A tryptophan on one helix of this Eubacteriales HAD family phosphatase is the landmark of the site, with hydrophobic helical surface to one side and polar loops to the other. The structures and binding effects here are model predictions, and experiments might disagree.

The target sequence is: MKIQGALFDLDGTLLQSMEMWQQLPLQLVRRLGEEPPEDLARTIEAMDQRQAAEYIIRTFGFAVSVEQVLKLVEELAAEEYRQHLPAKPGAEVLLEQLRQQKIPCGIVSATQKELSQAAMERLGLWKYFSFALDCGEYGPKTNPHIYLAGAEKLGSAPCCTLVFEDALHAARTAKEAGFVTVGVWDPAGEEHRGEMEALCDHYIERLDALEVPKSFQ

The starting 64-residue minibinder is: MSILFELKYTKNKEEFRKLVKDYIKYYKGEPNYNMQFLIFFYEYGEKFFTKEELKEIYEEFKSQ

Modelled complex:
């Protein structure tokens, strides 16, 4: 089967962004002018899920709403995409390999396509992509629409299109829609690695571990 | 994490449940991120479910 196109998830797949997301609650507390308590997670663990959400809002200050917290989280994250997040290991090696074999590439991400493009431009990697699609336009990755739209833009059939993903729900959607799935390891996803390996057609720890076309003969 | 952005864009009960299932079942990583997830889960889930129903959904998937 000849590969005719490739679709890439952004977070945890092309970008090392998952640690930023894991530390974001601490960044939020610091932005508000406080030092986060070391035991924040333990304190909240003793609460039911509703109580935990309300506790965080109360703890950060009685003057902010949940809506304001969500908006600040989005603003902090957006700054990281524009300014800081590094590429995952081996990204350029794989993308150059695909380019040399004339395999077109696109981005399919929950992150706004403008942020995806900005991050890739900063890293010198945007030249490898024909487009970026986002879940704001196509819905969440529990629905195959974003992958199917990406394949259509590539001019490739799902069975001849690679989908690189780090998230189990997203990889399952792509696999069930007939795509050739490549699971990408991320430290944040270690606990579902076994399920990813069982589900995906391939599983790799670094993007340069994949040698196209040899891996797909 | 991409799931936090995806929660914003869920359009119905079925999509919401499907999206959070694997996360709730398997996530055992950073506690602070799980707390952030809970804020988004309750805030965006209230479009489709009562708070009591959201608690039941969480316990359902956690027990799997």
């Amino acid at each position: 089967m000849k590969i005719q196109g490739a679709l890439f998830d952004l977070d945890g797949t092309l970008l090392q962004s998952m640690e930023m997301w894991q530390q974001l609650p601490l960044q939020l507390v610091r932005r508000l002018g406080e030092e986060p308590p070391e035991d924040l997670a333990r304190t909240i663990e003793a609460m039911d899920q509703r109580q935990a959400a309300e506790y965080i809002i109360r703890t950060f200050g009685f003057a902010v709403s949940v809506e304001q917290v969500l908006k600040l989280v989005e603003e902090l994250a957006a700054e990281e995409y524009r300014q800081h997040l590094p590429a995952k290991p081996g990204a350029e090696v794989l993308l150059e390999q695909l380019r040399q074999q004339k395999i077109p590439c696109g981005i399919v991400s929950a992150t706004q396509k403008e942020l995806s493009q900005a991050a890739m431009e900063r890293l010198g990697l945007w030249k490898y992509f024909s487009f970026a699609l986002d879940c704001g336009e196509y819905g969440p990755k529990t629905n195959p629409h974003i992958y199917l739209a990406g394949a259509e833009k590539l001019g490739s059939a799902p069975c001849c299109t690679l989908v690189f993903e780090d998230a189990l729900h997203a990889a399952r959607t792509a696999k069930e829609a007939g795509f050739v799935t490549v699971g990408v390891w991320d430290p944040a996803g270690e606990e579902h690695r076994g399920e990813m390996e069982a589900l995906c057609d391939h599983y790799i720890e670094r993007l340069d571990a994949l040698e196209v076309p040899k891996s797909f003969q | 994490m991409s799931i936090l952005f995806e929660l914003k864009y869920t359009k119905n009960k079925e999509e919401f449940r499907k999206l959070v299932k694997d996360y709730i079942k398997y996530y055992k990583g950073e506690p602070n991120y799980n707390m952030q997830f809970l804020i988004f889960f309750y805030e965006y889930g209230e479009k489709f479910f009562t708070k009591e129903e959201l608690k039941e959904i969480y316990e359902e998937f956690k027990s799997q």

The binder's first helix lies against the target's Trp21 and the loops at Ala110 and Pro140. Its second runs past the target's His169 and Arg172, and its third covers the target's Leu24, Ile56 and Leu70. Each variant is made from the template, the best design so far, and its edits are kept only if it improves on that template.

We begin in the third helix with asparagine 34 to methionine, methionine 35 to phenylalanine and glutamine 36 to leucine. According to the prediction, this variant binds far better, and it becomes the template. Leu36 gives up glutamine's hydrogen bond to the backbone of the target's Trp21 but nestles among Trp21, Leu24, Pro25 and Val73. Phe35 trades the target's Ile44 for Pro25 and keeps Ile56, while Met34 finds no lasting partner. Greasier side chains probably suit this nonpolar patch, though the binder's Lys25 also gains a salt bridge to the target's Glu195.

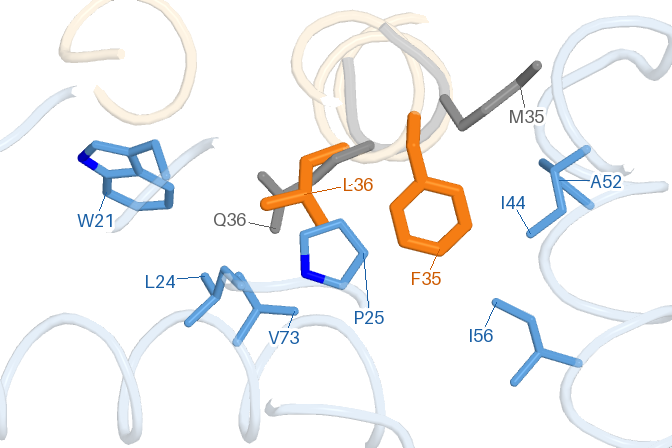
Methionine 35 to phenylalanine and glutamine 36 to leucine, with old side chains gray, new ones orange, and target residues including Trp21, Pro25 and Ile56 blue. Dashes in these pictures mark polar contacts in a single prediction; the text follows the consensus of the predictions, so the two can differ.

After methionine 1 to arginine, lysine 18 to proline and tyrosine 27 to phenylalanine, the modelled interface is far less stable. The terminal Arg1 leaves the target's Trp21 and hydrogen-bonds through its backbone to Asp9, Asp11 and Asp166. In the second helix, Pro18 and Phe27 lose hydrogen bonds to the target backbone at Thr142 and Ala188, respectively. Proline may also strain that helix.

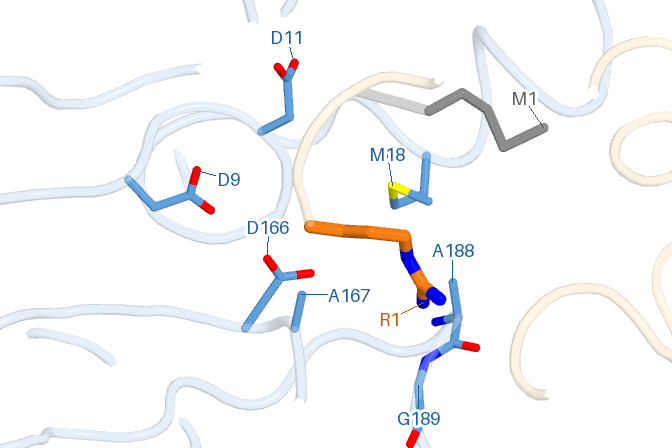
Methionine 1 to arginine near the target's Asp9, Asp11 and Asp166, with the old binder superimposed.

Lysine 8 to methionine, lysine 18 to arginine and tyrosine 33 to phenylalanine are together predicted to be very detrimental. Met8, in the first helix, cannot keep the salt bridge to the target's Glu74, and Arg18 loses the bond to Thr142. Phe33, in the third helix, adds contact with the target's Trp21, apparently too little compensation.

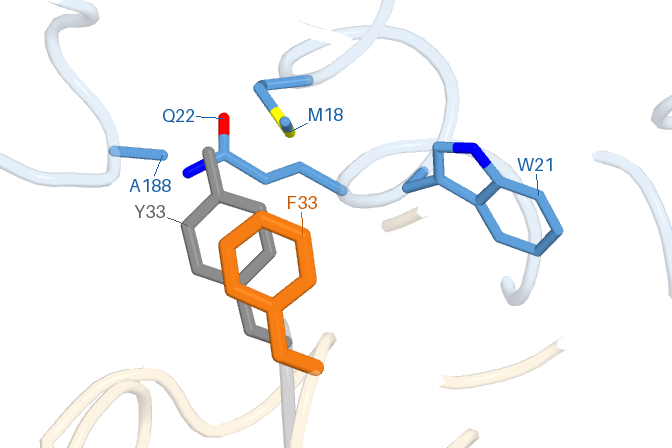
Tyrosine 33 to phenylalanine beside the target's Trp21, Gln22 and Ala188.

With tyrosine 26 to glutamate, isoleucine 39 to valine and glutamate 46 to proline, the binder is expected to bind much less strongly. Tyr26, in the second helix, lay against the target's Glu191 and His192 and hydrogen-bonded to Glu195. Glutamate keeps only His192, and its charge probably suits those acidic neighbors poorly. In the third helix, Val39 rests on the target's Leu70, while Pro46 has no partner and may distort the backbone.

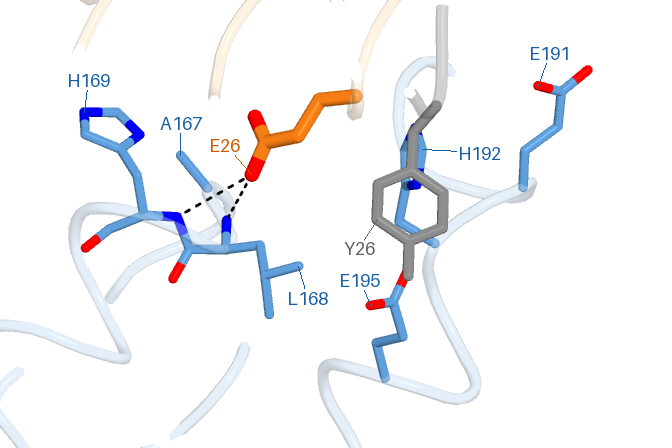
Tyrosine 26 to glutamate by the target's Glu191, His192 and Glu195.

Carrying threonine 10 to isoleucine, tyrosine 26 to glutamate and tyrosine 42 to lysine, the binder forms a far weaker predicted interaction. No reliable placement emerges, so only the old contacts can guide us. The loop residue Thr10 merely grazed the target's Pro140 and Tyr42 had no stable partner, leaving the loss of Tyr26 as the obvious suspect.

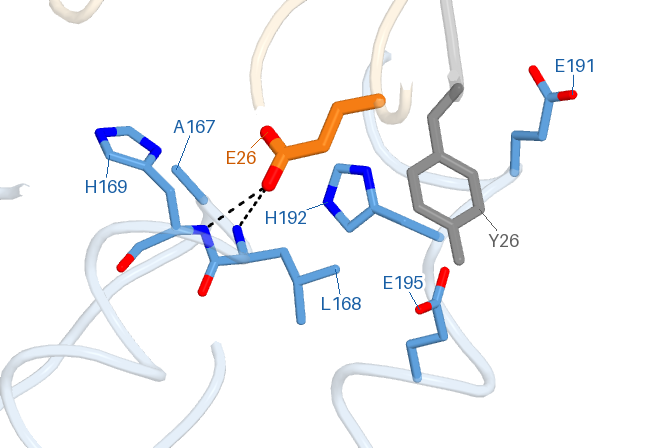
Tyrosine 26 to glutamate among the target's Leu168, His192 and Glu195.

With glutamate 6 to arginine, lysine 18 to methionine and leucine 19 to arginine included, the binder is predicted to fall far below the template. Its position becomes uncertain. Glu6, in the first helix, hydrogen-bonded to the target's His169 and Lys141 backbone, while Lys18 and Leu19 covered Thr142. Two bulky cations probably fit this junction badly.

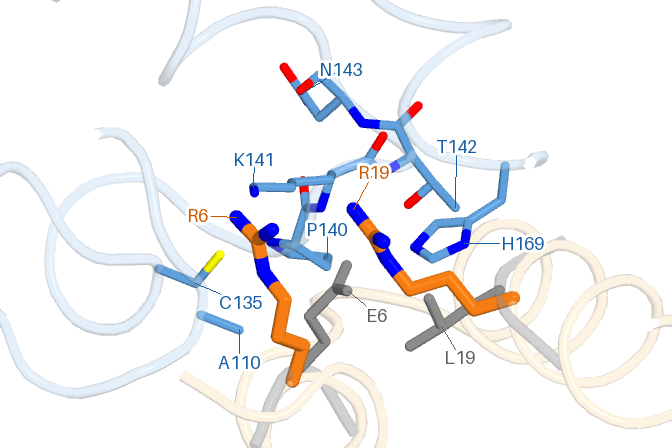
Glutamate 6 to arginine and leucine 19 to arginine, superimposed on the template's complex near the target's Lys141, Thr142 and His169.

Glutamate 15 to leucine, tyrosine 26 to glutamine and glutamate 43 to glutamine give much worse predicted binding. The variant has no dependable fit. Glu15, in the second helix, touched the target's Pro140, and Glu43, in the third, touched Val66 and Leu70. Glutamine at 26 is neutral, so losing the ring may matter as well as charge.

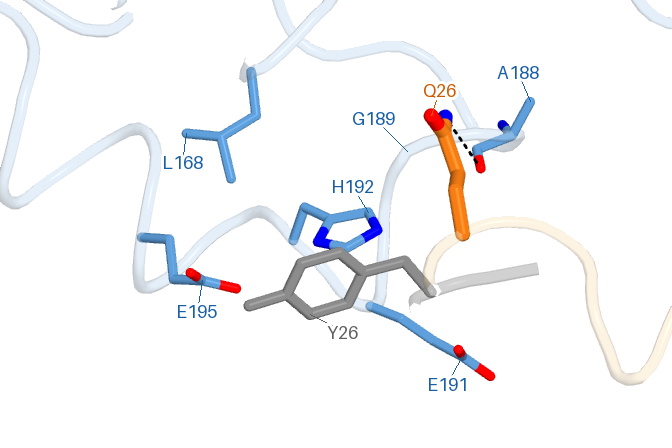
Tyrosine 26 to glutamine near the target's Glu191, His192 and Glu195.

The interface after leucine 4 to methionine, glutamate 6 to methionine and leucine 38 to isoleucine is computed to be much less stable. Its geometry is unresolved. The edits at 4, formerly on the target's Trp21, and 38, formerly brushing Gln49, are conservative. Met6, however, cannot reproduce the carboxylate's hydrogen bonds.

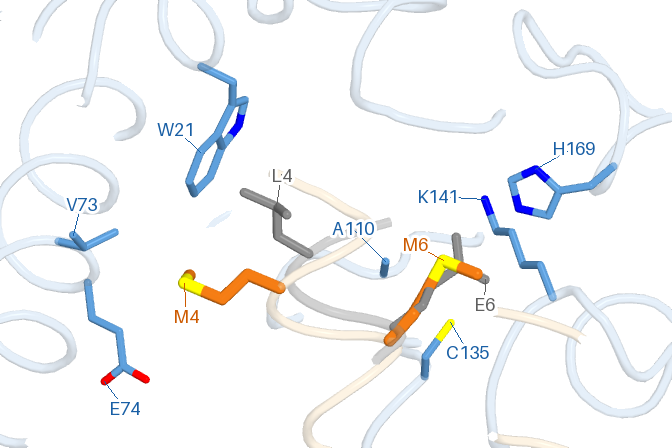
Leucine 4 to methionine and glutamate 6 to methionine by the target's Trp21, Lys141 and His169.

Phenylalanine 5 to threonine, asparagine 32 to glutamine and tyrosine 42 to leucine are likely, as a set, to harm binding badly. The model cannot seat this variant with confidence. Phe5 spanned the target's Trp21, Ala110 and Thr111, a space threonine is probably too small to fill. Asn32, at the start of the third helix, touched only Gln22.

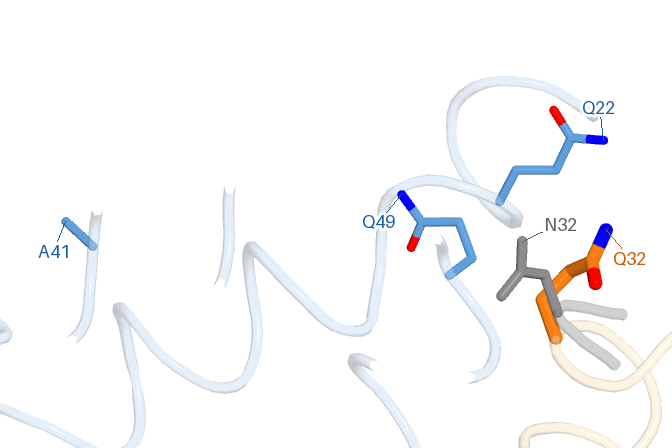
Asparagine 32 to glutamine near the target's Gln22, Ala41 and Gln49.

Edited by threonine 10 to asparagine, aspartate 22 to lysine and phenylalanine 35 to valine, the binder is predicted to hold far less tightly. Where it sits is unclear. Asp22, in the second helix, formed a salt bridge with the target's Arg172, which lysine would be expected to repel. Valine also offers less surface to the target's Pro25 and Ile56.

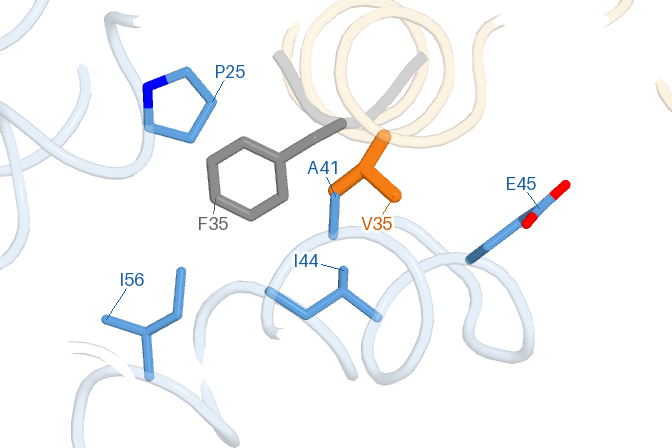
Phenylalanine 35 to valine, overlaid on the template's complex by the target's Pro25 and Ile56.

A variant carrying methionine 1 to glutamine, isoleucine 39 to phenylalanine and glutamate 43 to lysine has a much weaker modelled interaction. No trustworthy arrangement is found. Met1 lay on the target's Trp21, and positions 39 and 43 faced Leu70. Lost hydrophobic contact, crowding or reversed charge could each contribute.

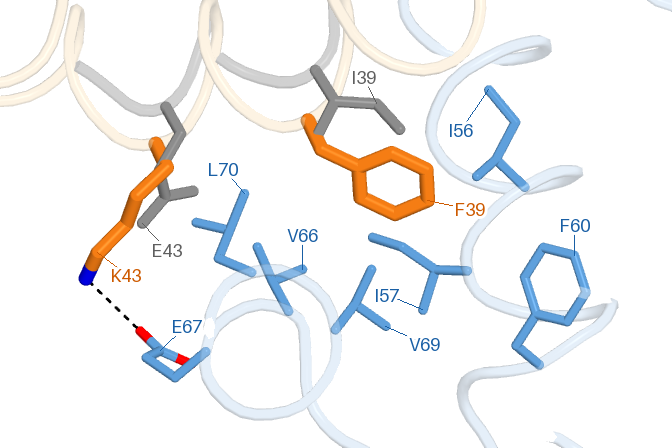
Isoleucine 39 to phenylalanine and glutamate 43 to lysine near the target's Ile57, Val66 and Leu70.

With serine 2 to aspartate, tyrosine 26 to phenylalanine and glutamate 46 to leucine, the binder is expected to underperform the template. The drop is plain rather than large. Phe26 keeps the ring's contacts and adds the target's Leu168, but cannot hydrogen-bond to Glu195. Asp2, opening the first helix, brings negative charge near the target's Asp9 and Asp11. Leu46 engages nothing consistently.

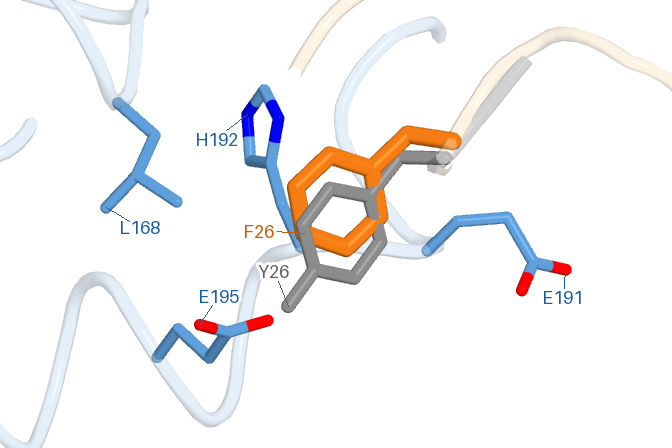
Tyrosine 26 to phenylalanine against the target's Leu168, Glu191, His192 and Glu195.

The prediction for tyrosine 9 to tryptophan, asparagine 32 to isoleucine and tyrosine 42 to leucine is far worse binding. The complex is poorly defined. Tyr9, in the first helix, lay on the target's Cys135 and Gly136, where an indole may be too large, but the contacts do not settle the cause.

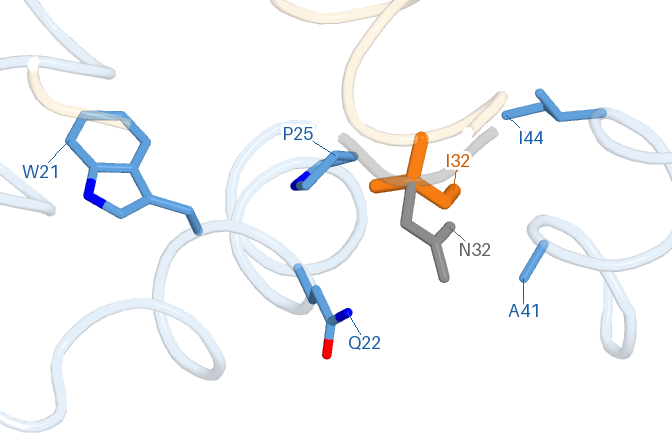
Asparagine 32 to isoleucine near the target's Trp21, Gln22 and Pro25.

Glutamate 6 to aspartate, lysine 18 to proline and aspartate 22 to alanine leave a much less stable predicted interface. Asp6 touches the target's Cys135 and Pro140 but loses the bonds to Lys141 and His169, suggesting that reach matters along with charge. Pro18 loses the bond to the target's Thr142, and Ala22 the salt bridge to Arg172.

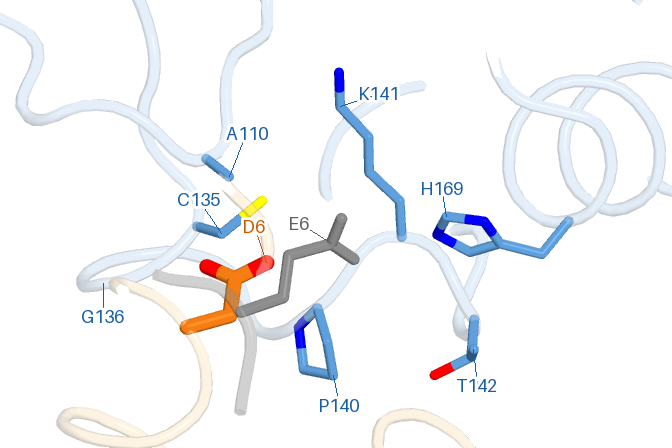
Glutamate 6 to aspartate among the target's Cys135, Pro140, Lys141 and His169.

Lysine 11 to glutamine, glutamate 30 to asparagine and phenylalanine 40 to tyrosine are together predicted to benefit binding, and this variant becomes the template. In the binder's loops, Gln11 has no regular partner and Asn30 only skims the target's Gln22. Tyr40, in the third helix, keeps the target's Leu70 and Val73, while the binder's Phe5 gains Glu74. These small shifts do not really explain the gain.

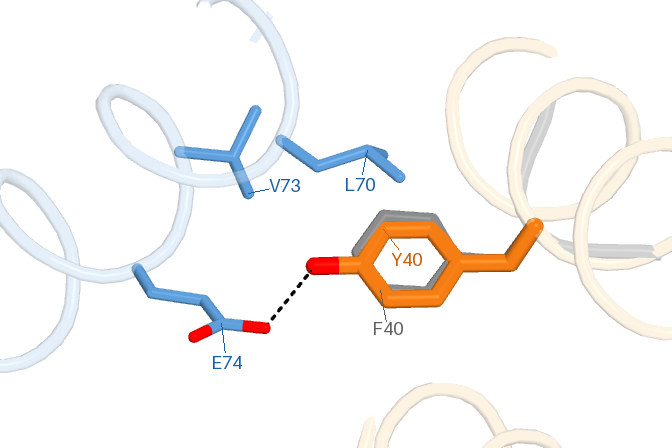
Phenylalanine 40 to tyrosine beside the target's Leu70, Val73 and Glu74.

Given glutamate 6 to arginine, tyrosine 27 to tryptophan and phenylalanine 35 to leucine, the binder is expected to bind far more weakly. It cannot be placed reliably. The edits remove the carboxylate facing the target's His169, the tyrosine bonded to Ala188, and the ring on Pro25, Leu28 and Ile56, so blame cannot be apportioned.

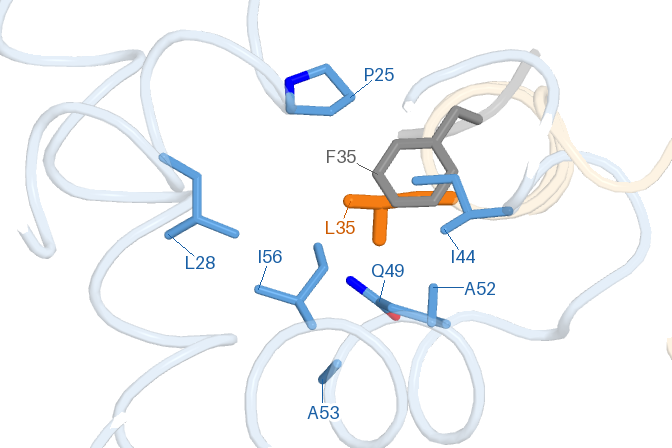
Phenylalanine 35 to leucine by the target's Pro25, Leu28 and Ile56.

Carrying threonine 10 to alanine, tyrosine 33 to phenylalanine and tyrosine 40 to phenylalanine, the binder makes a far weaker computed interaction. Ala10 and Phe40 keep their predecessors' contacts. Phe33 moves from the target's Ala188 toward Met18 and Trp21, and the binder's Lys18 loses its bond to Thr142. Both variants with Phe33 fare badly, hinting that the hydroxyl helps, though neither isolates it.

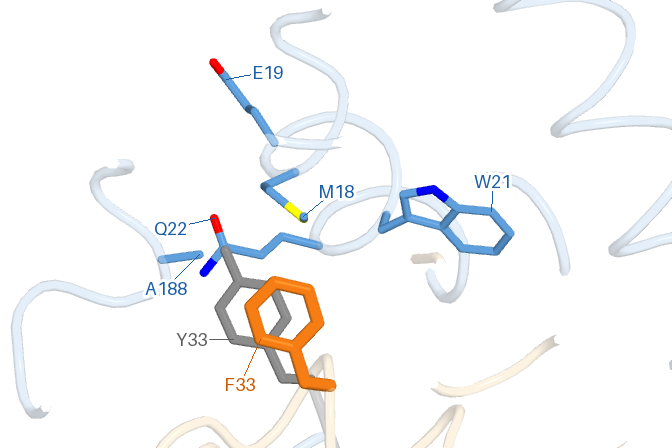
Tyrosine 33 to phenylalanine near the target's Met18, Trp21, Gln22 and Ala188.

The best design therefore carries Gln11, Asn30, Met34, Phe35, Leu36 and Tyr40. It has a confidently modelled interface and is predicted to bind far better than the start.

Its sequence is: MSILFELKYTQNKEEFRKLVKDYIKYYKGNPNYMFLFLIYFYEYGEKFFTKEELKEIYEEFKSQ

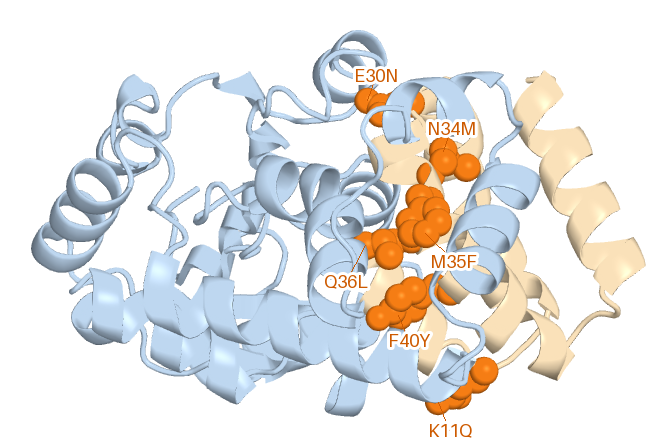
The final complex, with the target pale blue, the binder pale orange and side chains that differ from the start as orange spheres.

Since the edits always come in groups, any single preference is an inference. The predictions favor a hydrophobic third helix, with Phe35 and Leu36 covering the target's surface around Trp21, Pro25 and Ile56, and a ring at 40 on Leu70 and Val73. The binder's Phe5 supplies another ring against Trp21. On the polar side, they favor the binder's Glu6 reaching the target's Lys141 backbone and His169, Lys18 bonding to Thr142, and salt bridges from binder positions 8, 22 and 25 to the target's Glu74, Arg172 and Glu195. They also favor keeping the binder's tyrosines at 26, 27 and 33, by the target's stretch from Ala188 to Glu195. They disfavor smaller side chains at 5 and 35, prolines within the helices, reversed charge at 6 or 22, and acids at 2 or 26, where the target is already acidic.